# Substitutions in a nanobody against an archaeal ribonuclease H-like protein

The nanobody covered a mixed surface on its target, a 14.7 kDa ribonuclease H-like protein from Archaea: exposed strands and their adjoining loops, parts of nearby helices, and the C-terminal tail. The complexes described here were modeled, and every binding outcome was a prediction drawn from them, with nothing measured.

Target sequence: MLNVHIDGASRGNPGLSAIGIIIMKDDKVIKEHGEFIGVKTNNQAEYEALRRALEICSDLDREVNILSDSELLINQRNLKYRIRSQELKILSRQIAALEKNYDKITYKHVPRSKNRRADYLANKALDEYQRSNQFEYIDPN

Starting nanobody (VHH) sequence: QVQLVESGGGLVQAGGSLRLSCAASGFTYRPLIAYWYRQAPGKEREWVAAIEWGLGLTEYADSVKGRFTISRDNAKNTVYLQMNSLKPEDTAVYYCYVISRGDYWGQGTQVTVSA

Structure prediction before any mutation:
Amino acid sequence: MLNVHIDGASRGNPGLSAIGIIIMKDDKVIKEHGEFIGVKTNNQAEYEALRRALEICSDLDREVNILSDSELLINQRNLKYRIRSQELKILSRQIAALEKNYDKITYKHVPRSKNRRADYLANKALDEYQRSNQFEYIDPN
Amino acid sequence: QVQLVESGGGLVQAGGSLRLSCAASGFTYRPLIAYWYRQAPGKEREWVAAIEWGLGLTEYADSVKGRFTISRDNAKNTVYLQMNSLKPEDTAVYYCYVISRGDYWGQGTQVTVSA
Repeated sequence: MLNVHIDGASRGNPGLSAIGIIIMKDDKVIKEHGEFIGVKTNNQAEYEALRRALEICSDLDREVNILSDSELLINQRNLKYRIRSQELKILSRQIAALEKNYDKITYKHVPRSKNRRADYLANKALDEYQRSNQFEYIDPN
Repeated sequence: QVQLVESGGGLVQAGGSLRLSCAASGFTYRPLIAYWYRQAPGKEREWVAAIEWGLGLTEYADSVKGRFTISRDNAKNTVYLQMNSLKPEDTAVYYCYVISRGDYWGQGTQVTVSA
């Protein structure tokens, strides 16, 4: 059984966005993933983190616990909240298809303080994107 | 020293098209992301479209999806908004907003769509 921490980060809503994923087994980190994902809303970034985590974990284990600091994501996956956004409905359908690859999935909310490693990976991916895509000009004056 | 200058606004009939331009100059650092916003009289400014500068990845407000296209030209430091199938509800002042190491707003260009 895997314990998977996910985070989506967005600098603006919408804004430059990235995801962070920490995959743990027996309290040991077995995989880390950070990825720039373009321009997304905060909620889209959280859903993209889940989608990517389920893609990665499908080759690792059939039983997974998903941990996120997004109350909206967790409550929507646990059927406590309705999904009204068309963009999130599309992502939710993709996630539902991926869930079929698993024997067991749980969705648990965690406080932000317990999700720091995933948050770090998301922000690192954003920082790397900014460093690679921002150049100092020499003003020709 | 940093300037954003919008152009291409005007009066057009419903169903018509316009192309807005936002010419950027005086930046010390290349842009990271550019946006178009709009503000109708008596309403709050609202987001319309966004483009990530490096890869050209885009997002749109639901009200303009399929009708508007944001793009940029790296060589000219210019952001564009192609507006097709215009409606009277699109009437507004359109603003360019660019984030680099700072954030910068243009002065706006008027778009008026007549019935």

Residues are numbered sequentially along each chain, without an antibody numbering scheme. All substitutions were in the nanobody. Each mutant was built from, and compared with, the best design so far, called the incumbent.

## 1. F27->K/R30->F

In CDR1, F27 grazed target Y137, while R30 lay against target F135 and Y137 and formed a backbone hydrogen bond with F135. Predicted affinity fell sharply. The mutant had no reliable pose, so neither substitution could be singled out, and the starting design remained the incumbent.

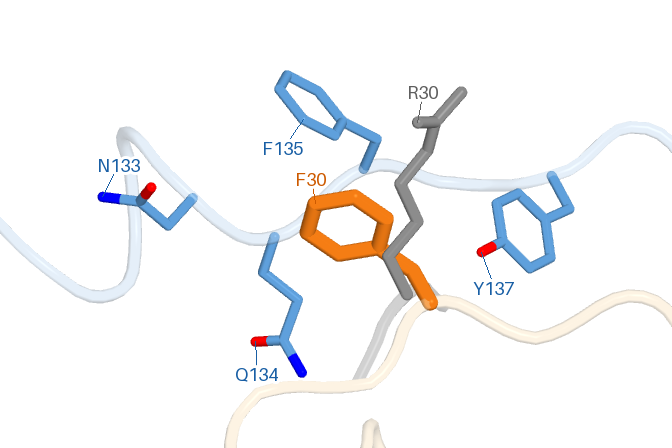
R30->F, superposed on the incumbent's pose, with the old side chain in gray, the new one in orange and target N133, Q134, F135 and Y137 in blue. Each close-up shows one of several predicted models, with close polar atoms joined by dashes; the text follows the consensus of the predictions, so the two can differ.

## 2. T28->S/L55->V

T28 in CDR1 made a backbone hydrogen bond with target Y137, and L55 in CDR2 lightly touched target F36. The pair was strongly disfavored by the calculation. No dependable complex emerged, leaving it unclear why such modest trimming cost so much.

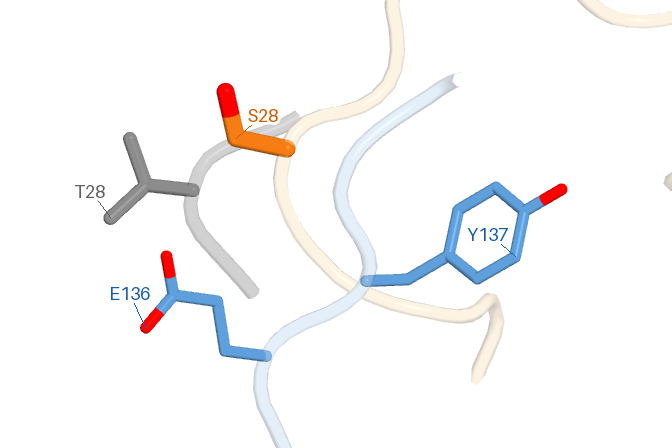
T28->S beside target E136 and Y137.

## 3. P31->I/E52->V

P31 in CDR1 brushed target Y137. E52 in CDR2 rested on target L16 and Y129 and hydrogen-bonded to the latter. The substitutions were predicted to impair binding, and the pose was uncertain. Valine cannot make that side-chain hydrogen bond, though removing proline may also have loosened CDR1.

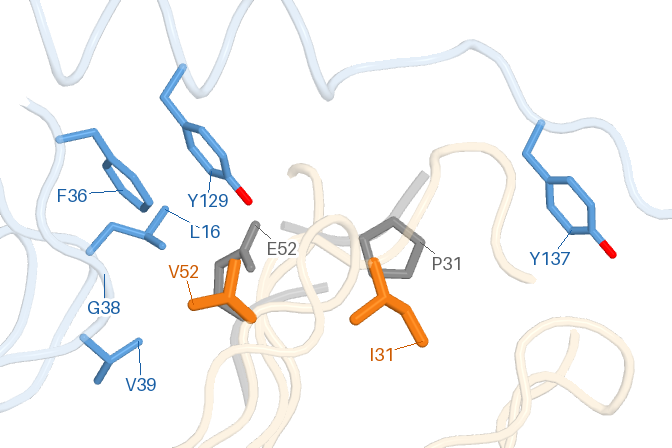
E52->V and P31->I with target L16, F36, V39, Y129 and Y137.

## 4. Y29->I/L32->M

Both positions were in CDR1, where Y29 lay along target Q134, F135 and E136, and L32 met target Q130 and Q134. This mutant was predicted to diminish binding greatly. It could not be placed with confidence, although both replacements were hydrophobic.

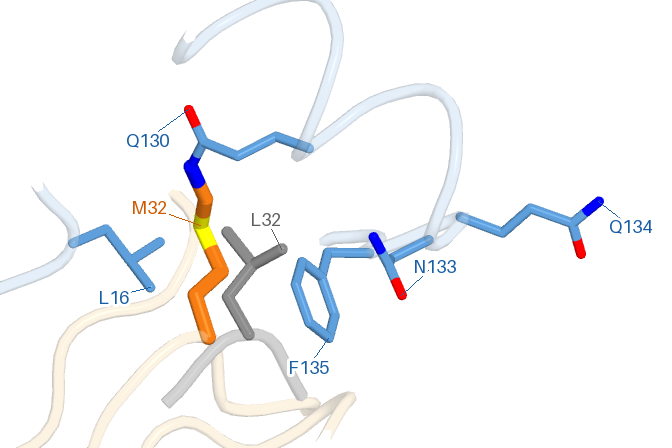
L32->M near target L16, Q130, N133 and Q134.

## 5. R30->W/E52->F

Aromatic rings replaced R30, which contacted target F135 and Y137, and E52, the hydrogen-bond partner of target Y129. The calculation disfavored the result by a wide margin and gave no trustworthy pose. As in mutant 3, losing the carboxylate at 52 was a possible cause, but the other substitution could have contributed.

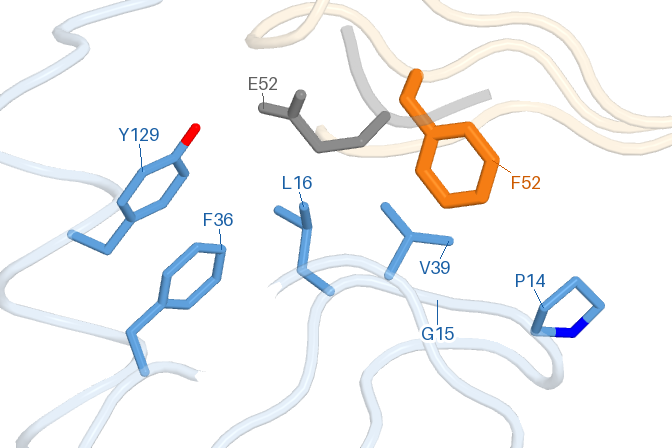
E52->F among target P14, L16, F36, V39 and Y129.

## 6. G54->W/E59->F

In CDR2, G54 skimmed target Y129 and N133, while E59 sat against target V39 and near the like-charged E87. Predicted affinity dropped steeply, and the binding mode was unresolved. Adding large rings at both positions may have crowded the interface.

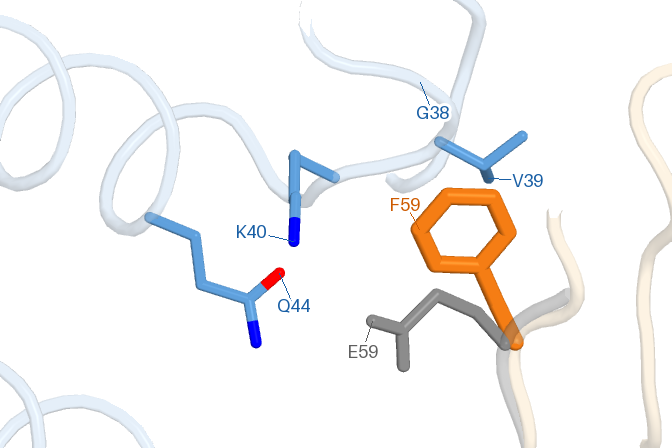
E59->F, superposed on the incumbent's pose, with target G38, V39, K40 and Q44.

## 7. Y29->R/R101->G

Y29 covered target Q134 through E136, and R101 in CDR3 made slight contact with target Q134. The mutant was predicted to impair binding. Arginine at 29 might have paired with target E136, but the model was too uncertain to show any such interaction.

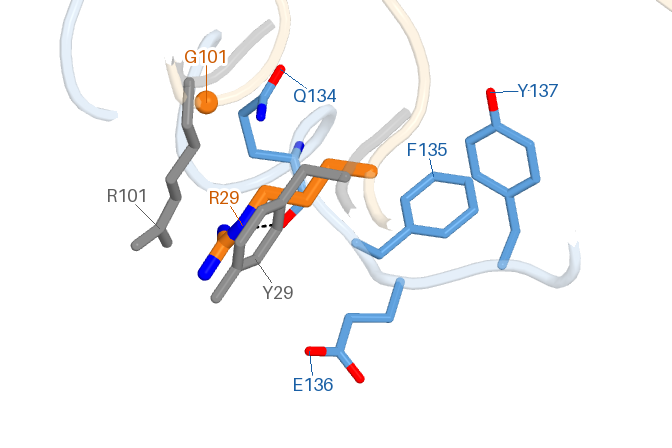
Y29->R and R101->G along target Q134, F135, E136 and Y137.

## 8. F27->L/Y29->D

This mutant removed the ring of F27, at the edge of target Y137, and that of Y29, against target Q134 through E136. Predicted affinity fell. With no settled pose, repulsion between the new aspartate and target E136 was only a conjecture.

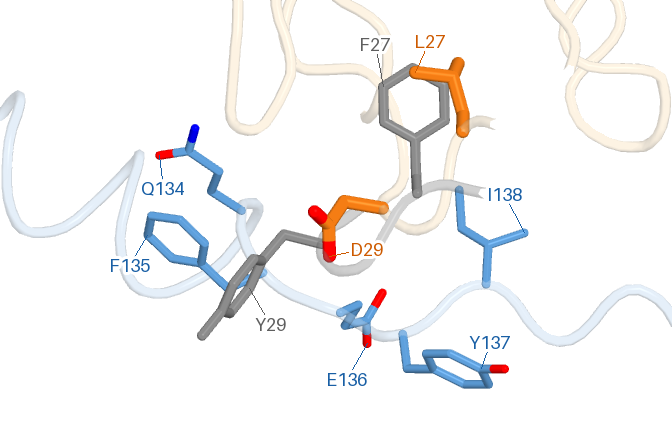
Y29->D and F27->L alongside target Q134 through I138.

## 9. L55->F/L57->I

These CDR2 leucines touched the target lightly, L55 at F36 and L57 at F36, G38 and V39. Their replacement was disfavored by the calculation. No convincing placement was found to explain the loss, and the starting design was still the incumbent.

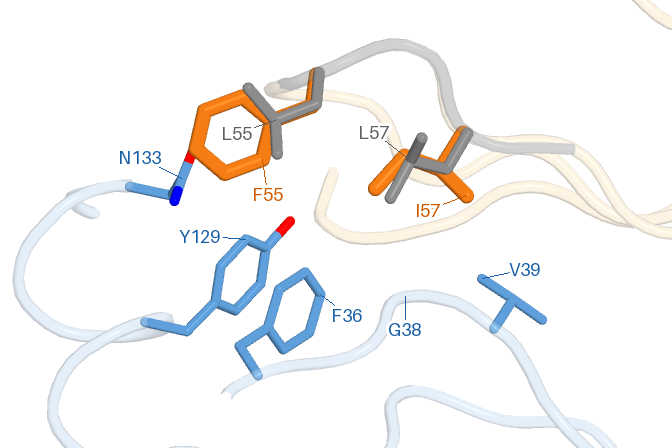
L57->I and L55->F with target F36, G38, V39, Y129 and N133.

## 10. Y29->A/Y35->I

Y29 lay on target Q134 through E136, and Y35, at the end of CDR1, hydrogen-bonded to the backbone of target P14. The pair was predicted to boost binding, and the mutant became the incumbent.

A29 only grazed target Q134, and I35 only grazed P14. R30 lost its backbone bond to target F135, and I33 its contact with target L16. In exchange, nanobody L32 reached target L16, framework W47 reached T41, and A50 reached V39. Removing the tyrosines may have let the nanobody settle differently against the strands, although neither removal was tested alone.

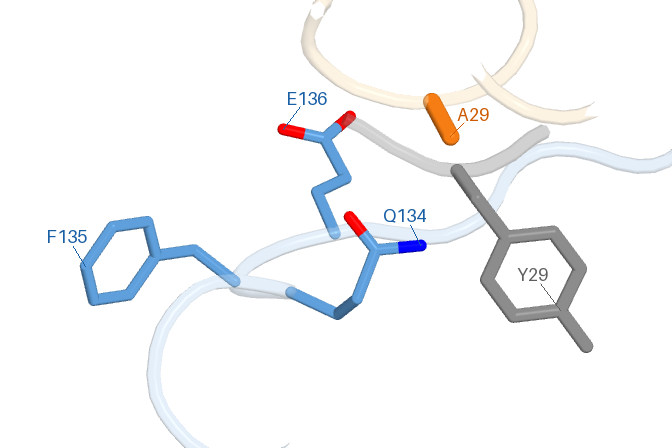
Y29->A beside target Q134, F135 and E136.

## 11. I33->L/E59->S

I33 in CDR1 contacted target G15 and V39. In the new incumbent, E59 touched target V39, formed a salt bridge with K40 and hydrogen-bonded to Q44, but remained close to E87. Predicted affinity rose, and both substitutions were carried forward.

L33 spanned target G15, L16 and V39, while S59 rested on V39 and hydrogen-bonded to its backbone. Nanobody R30 also gained contact with target Y137, E52 with G38, and the G54 backbone bonded to Y129. Better hydrophobic fit and relief of charge repulsion plausibly outweighed the lost salt bridge.

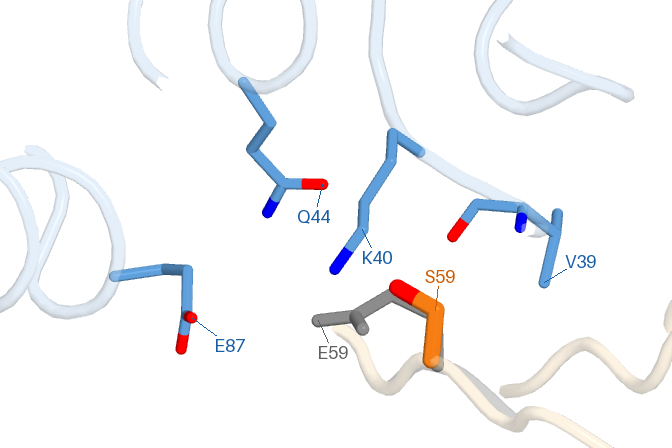
E59->S with target V39, K40, Q44 and E87.

## 12. G26->E/F27->I

At the start of CDR1, the G26 backbone hydrogen-bonded to target D139, and F27 brushed target Y137 and D139. Predicted affinity was essentially unchanged, and the incumbent was retained. Neither new residue held a steady target contact, and L32 slipped off target L16. The contacts with the far end of the tail therefore appeared dispensable.

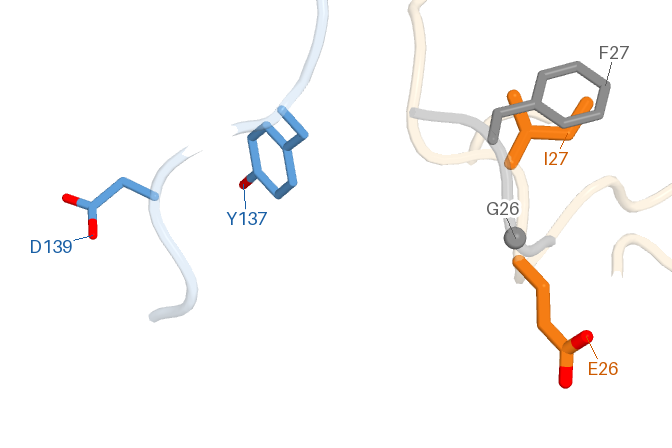
F27->I and G26->E near target Y137 and D139.

## 13. R30->E/G54->F

R30 now hydrogen-bonded to target N133, paired backbones with F135 and leaned on Y137. G54 made its backbone bond to target Y129. The calculation rated the mutant about level with the incumbent, and it was not adopted.

E30 kept the backbone bond to target F135, added one to Q134, and lay against F135 and Y137. F54 covered target Y129, N133 and Q134. Among smaller shifts, A29 met target E136, R101 bonded to Q134, and E52 exchanged G38 for L16. Position 30 may have tolerated charge reversal because it bonded largely through its backbone, though opposing effects could also have canceled.

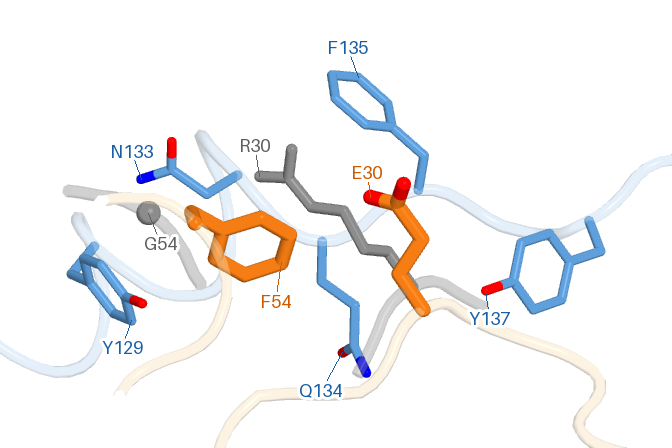
R30->E and G54->F with target Y129, N133, Q134, F135 and Y137.

## 14. T28->L/L33->M

T28 lightly touched target F135 through Y137, and L33 sat on target G15, L16 and V39. These substitutions were predicted to diminish binding and were discarded.

M33 kept the same partners, but L28 found no stable contact. Nanobody R30 came away from target Y137, L32 from Q134, and G54 lost its bond to Y129. This suggested a looser hold on the last helix and tail, which either substitution could have caused.

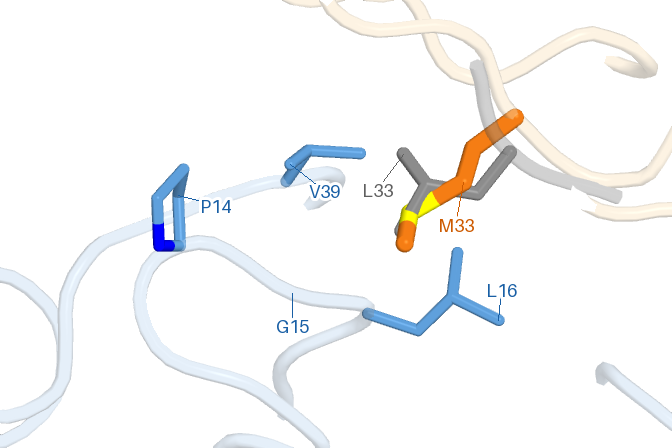
L33->M against target P14, G15, L16 and V39.

## 15. F27->W/L33->I

F27, marginally in contact with target Y137 and D139, was enlarged, and L33, on target G15, L16 and V39, was returned to isoleucine. Predicted affinity fell markedly.

I33 retained those neighbors, while W27 made no lasting target contact. G54 lost its bond to target Y129, L55 left target F36, and framework D62 approached the like-charged target E87. Both replacements of L33 had thus accompanied weakened CDR2 contacts, hinting that leucine's shape helped seat the nanobody, although neither was isolated.

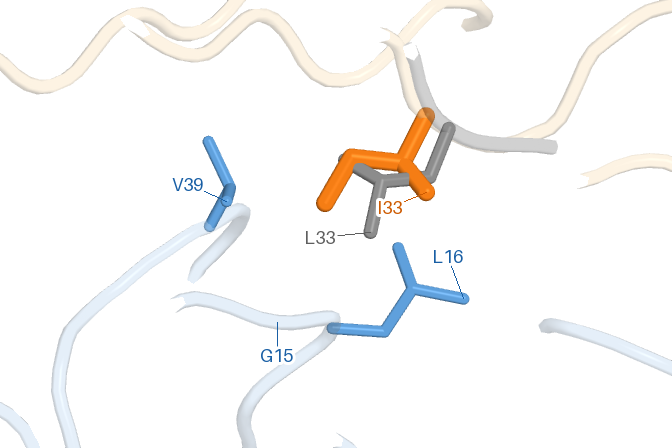
L33->I against target G15, L16 and V39.

## 16. L32->I/L57->V

L32 nestled among target L16, Q130, N133 and Q134, and L57 lay over target G38. The mutant was predicted to impair binding severely and yielded no credible pose. Both replacements branch close to the backbone and may have lacked leucine's reach, a possibility also consistent with L57->I in mutant 9.

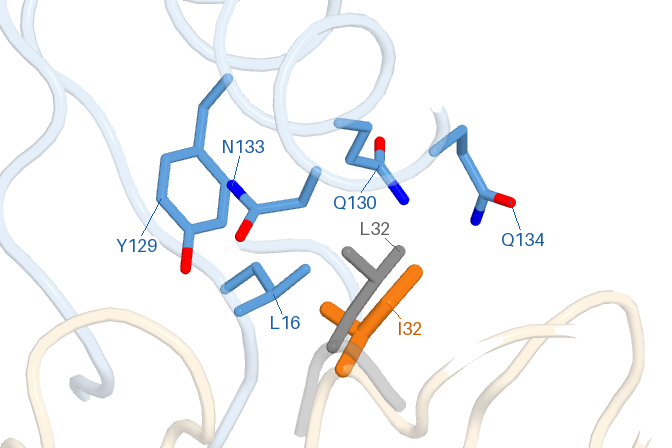
L32->I among target L16, Y129, Q130, N133 and Q134.

## 17. G54->A/R101->K

G54 hydrogen-bonded through its backbone to target Y129, and R101 just reached target Q134. The pair was favored by the calculation and gave a new incumbent.

A54 rested against target N133 without the bond to Y129, and K101 formed a salt bridge with target E136. E52 moved from target G38 to L16, and L55 lost contact with F36. The added methyl contact and the new charge pair were both plausible sources of the gain.

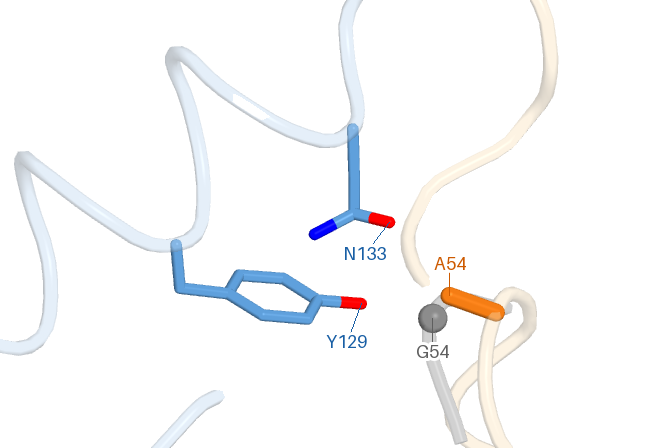
G54->A beside target Y129 and N133.

## 18. A50->L/I51->V

In CDR2, A50 sat against target V39, which I51 touched only slightly. The calculation strongly disfavored this mutant, and its pose could not be established. Leucine may have been too large for the space that alanine occupied, though an effect of V51 was not excluded.

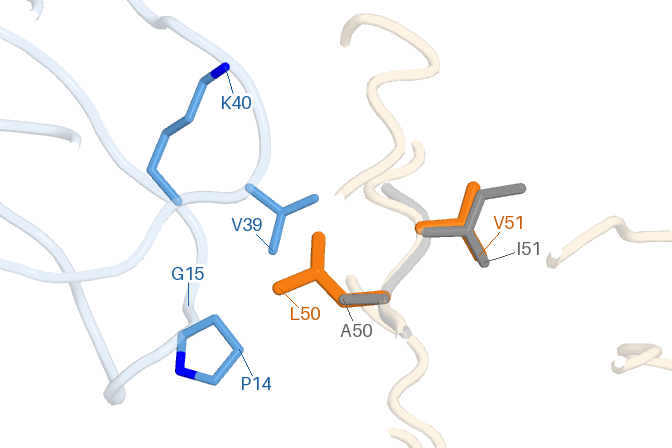
A50->L and I51->V, superposed on the incumbent's pose, with target P14, G15, V39 and K40.

## The final design and the target's preferences

The best design was mutant 17, which carried Y29->A/I33->L/Y35->I/G54->A/E59->S/R101->K. It was predicted to improve binding greatly over the start, and its interface was modeled with confidence.

Final nanobody sequence: QVQLVESGGGLVQAGGSLRLSCAASGFTARPLLAIWYRQAPGKEREWVAAIEWALGLTSYADSVKGRFTISRDNAKNTVYLQMNSLKPEDTAVYYCYVISKGDYWGQGTQVTVSA

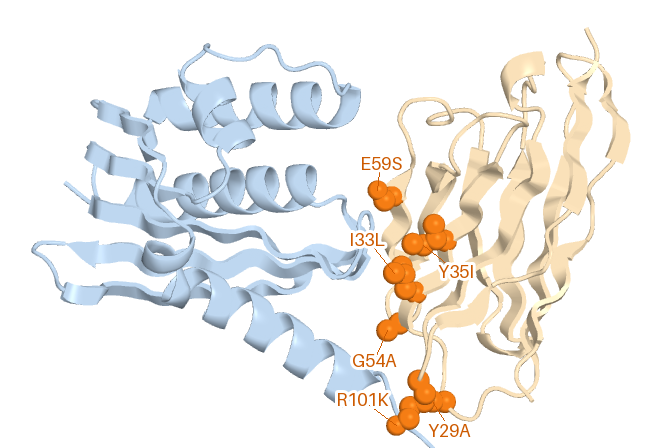
The whole final complex, with the target in pale blue, the nanobody in pale orange and side chains that differ from the start as orange spheres.

The predictions favored close, mostly nonpolar coverage of the target patch formed by P14, G15, L16, G38 and V39. Nanobody leucines at 32, 33 and 57, framework W47 and a small A50 supplied it, with L32 also reaching the last helix. A small, neutral serine suited position 59, beside target V39. Alanine at 29 and 54 and isoleucine at 35 belonged to favored pairs, though every preference here rested on substitutions made together.

Polar contacts ringed this patch. The modeled interface paired nanobody E52 with target Y129, the backbone of residue 30 with target Q134, and a lysine at 101 with target E136. In the framework, D62 hydrogen-bonded to target S85 through E87, and K65 formed a salt bridge with E87.

The predictions argued against hydrophobic replacements for E52, bulk at 50 or 59, and exchanging the leucines at 32, 33 and 57 even for similar residues. They also suggested caution with further acidic side chains near target E87, and showed no advantage from covering more of the tail with aromatic rings.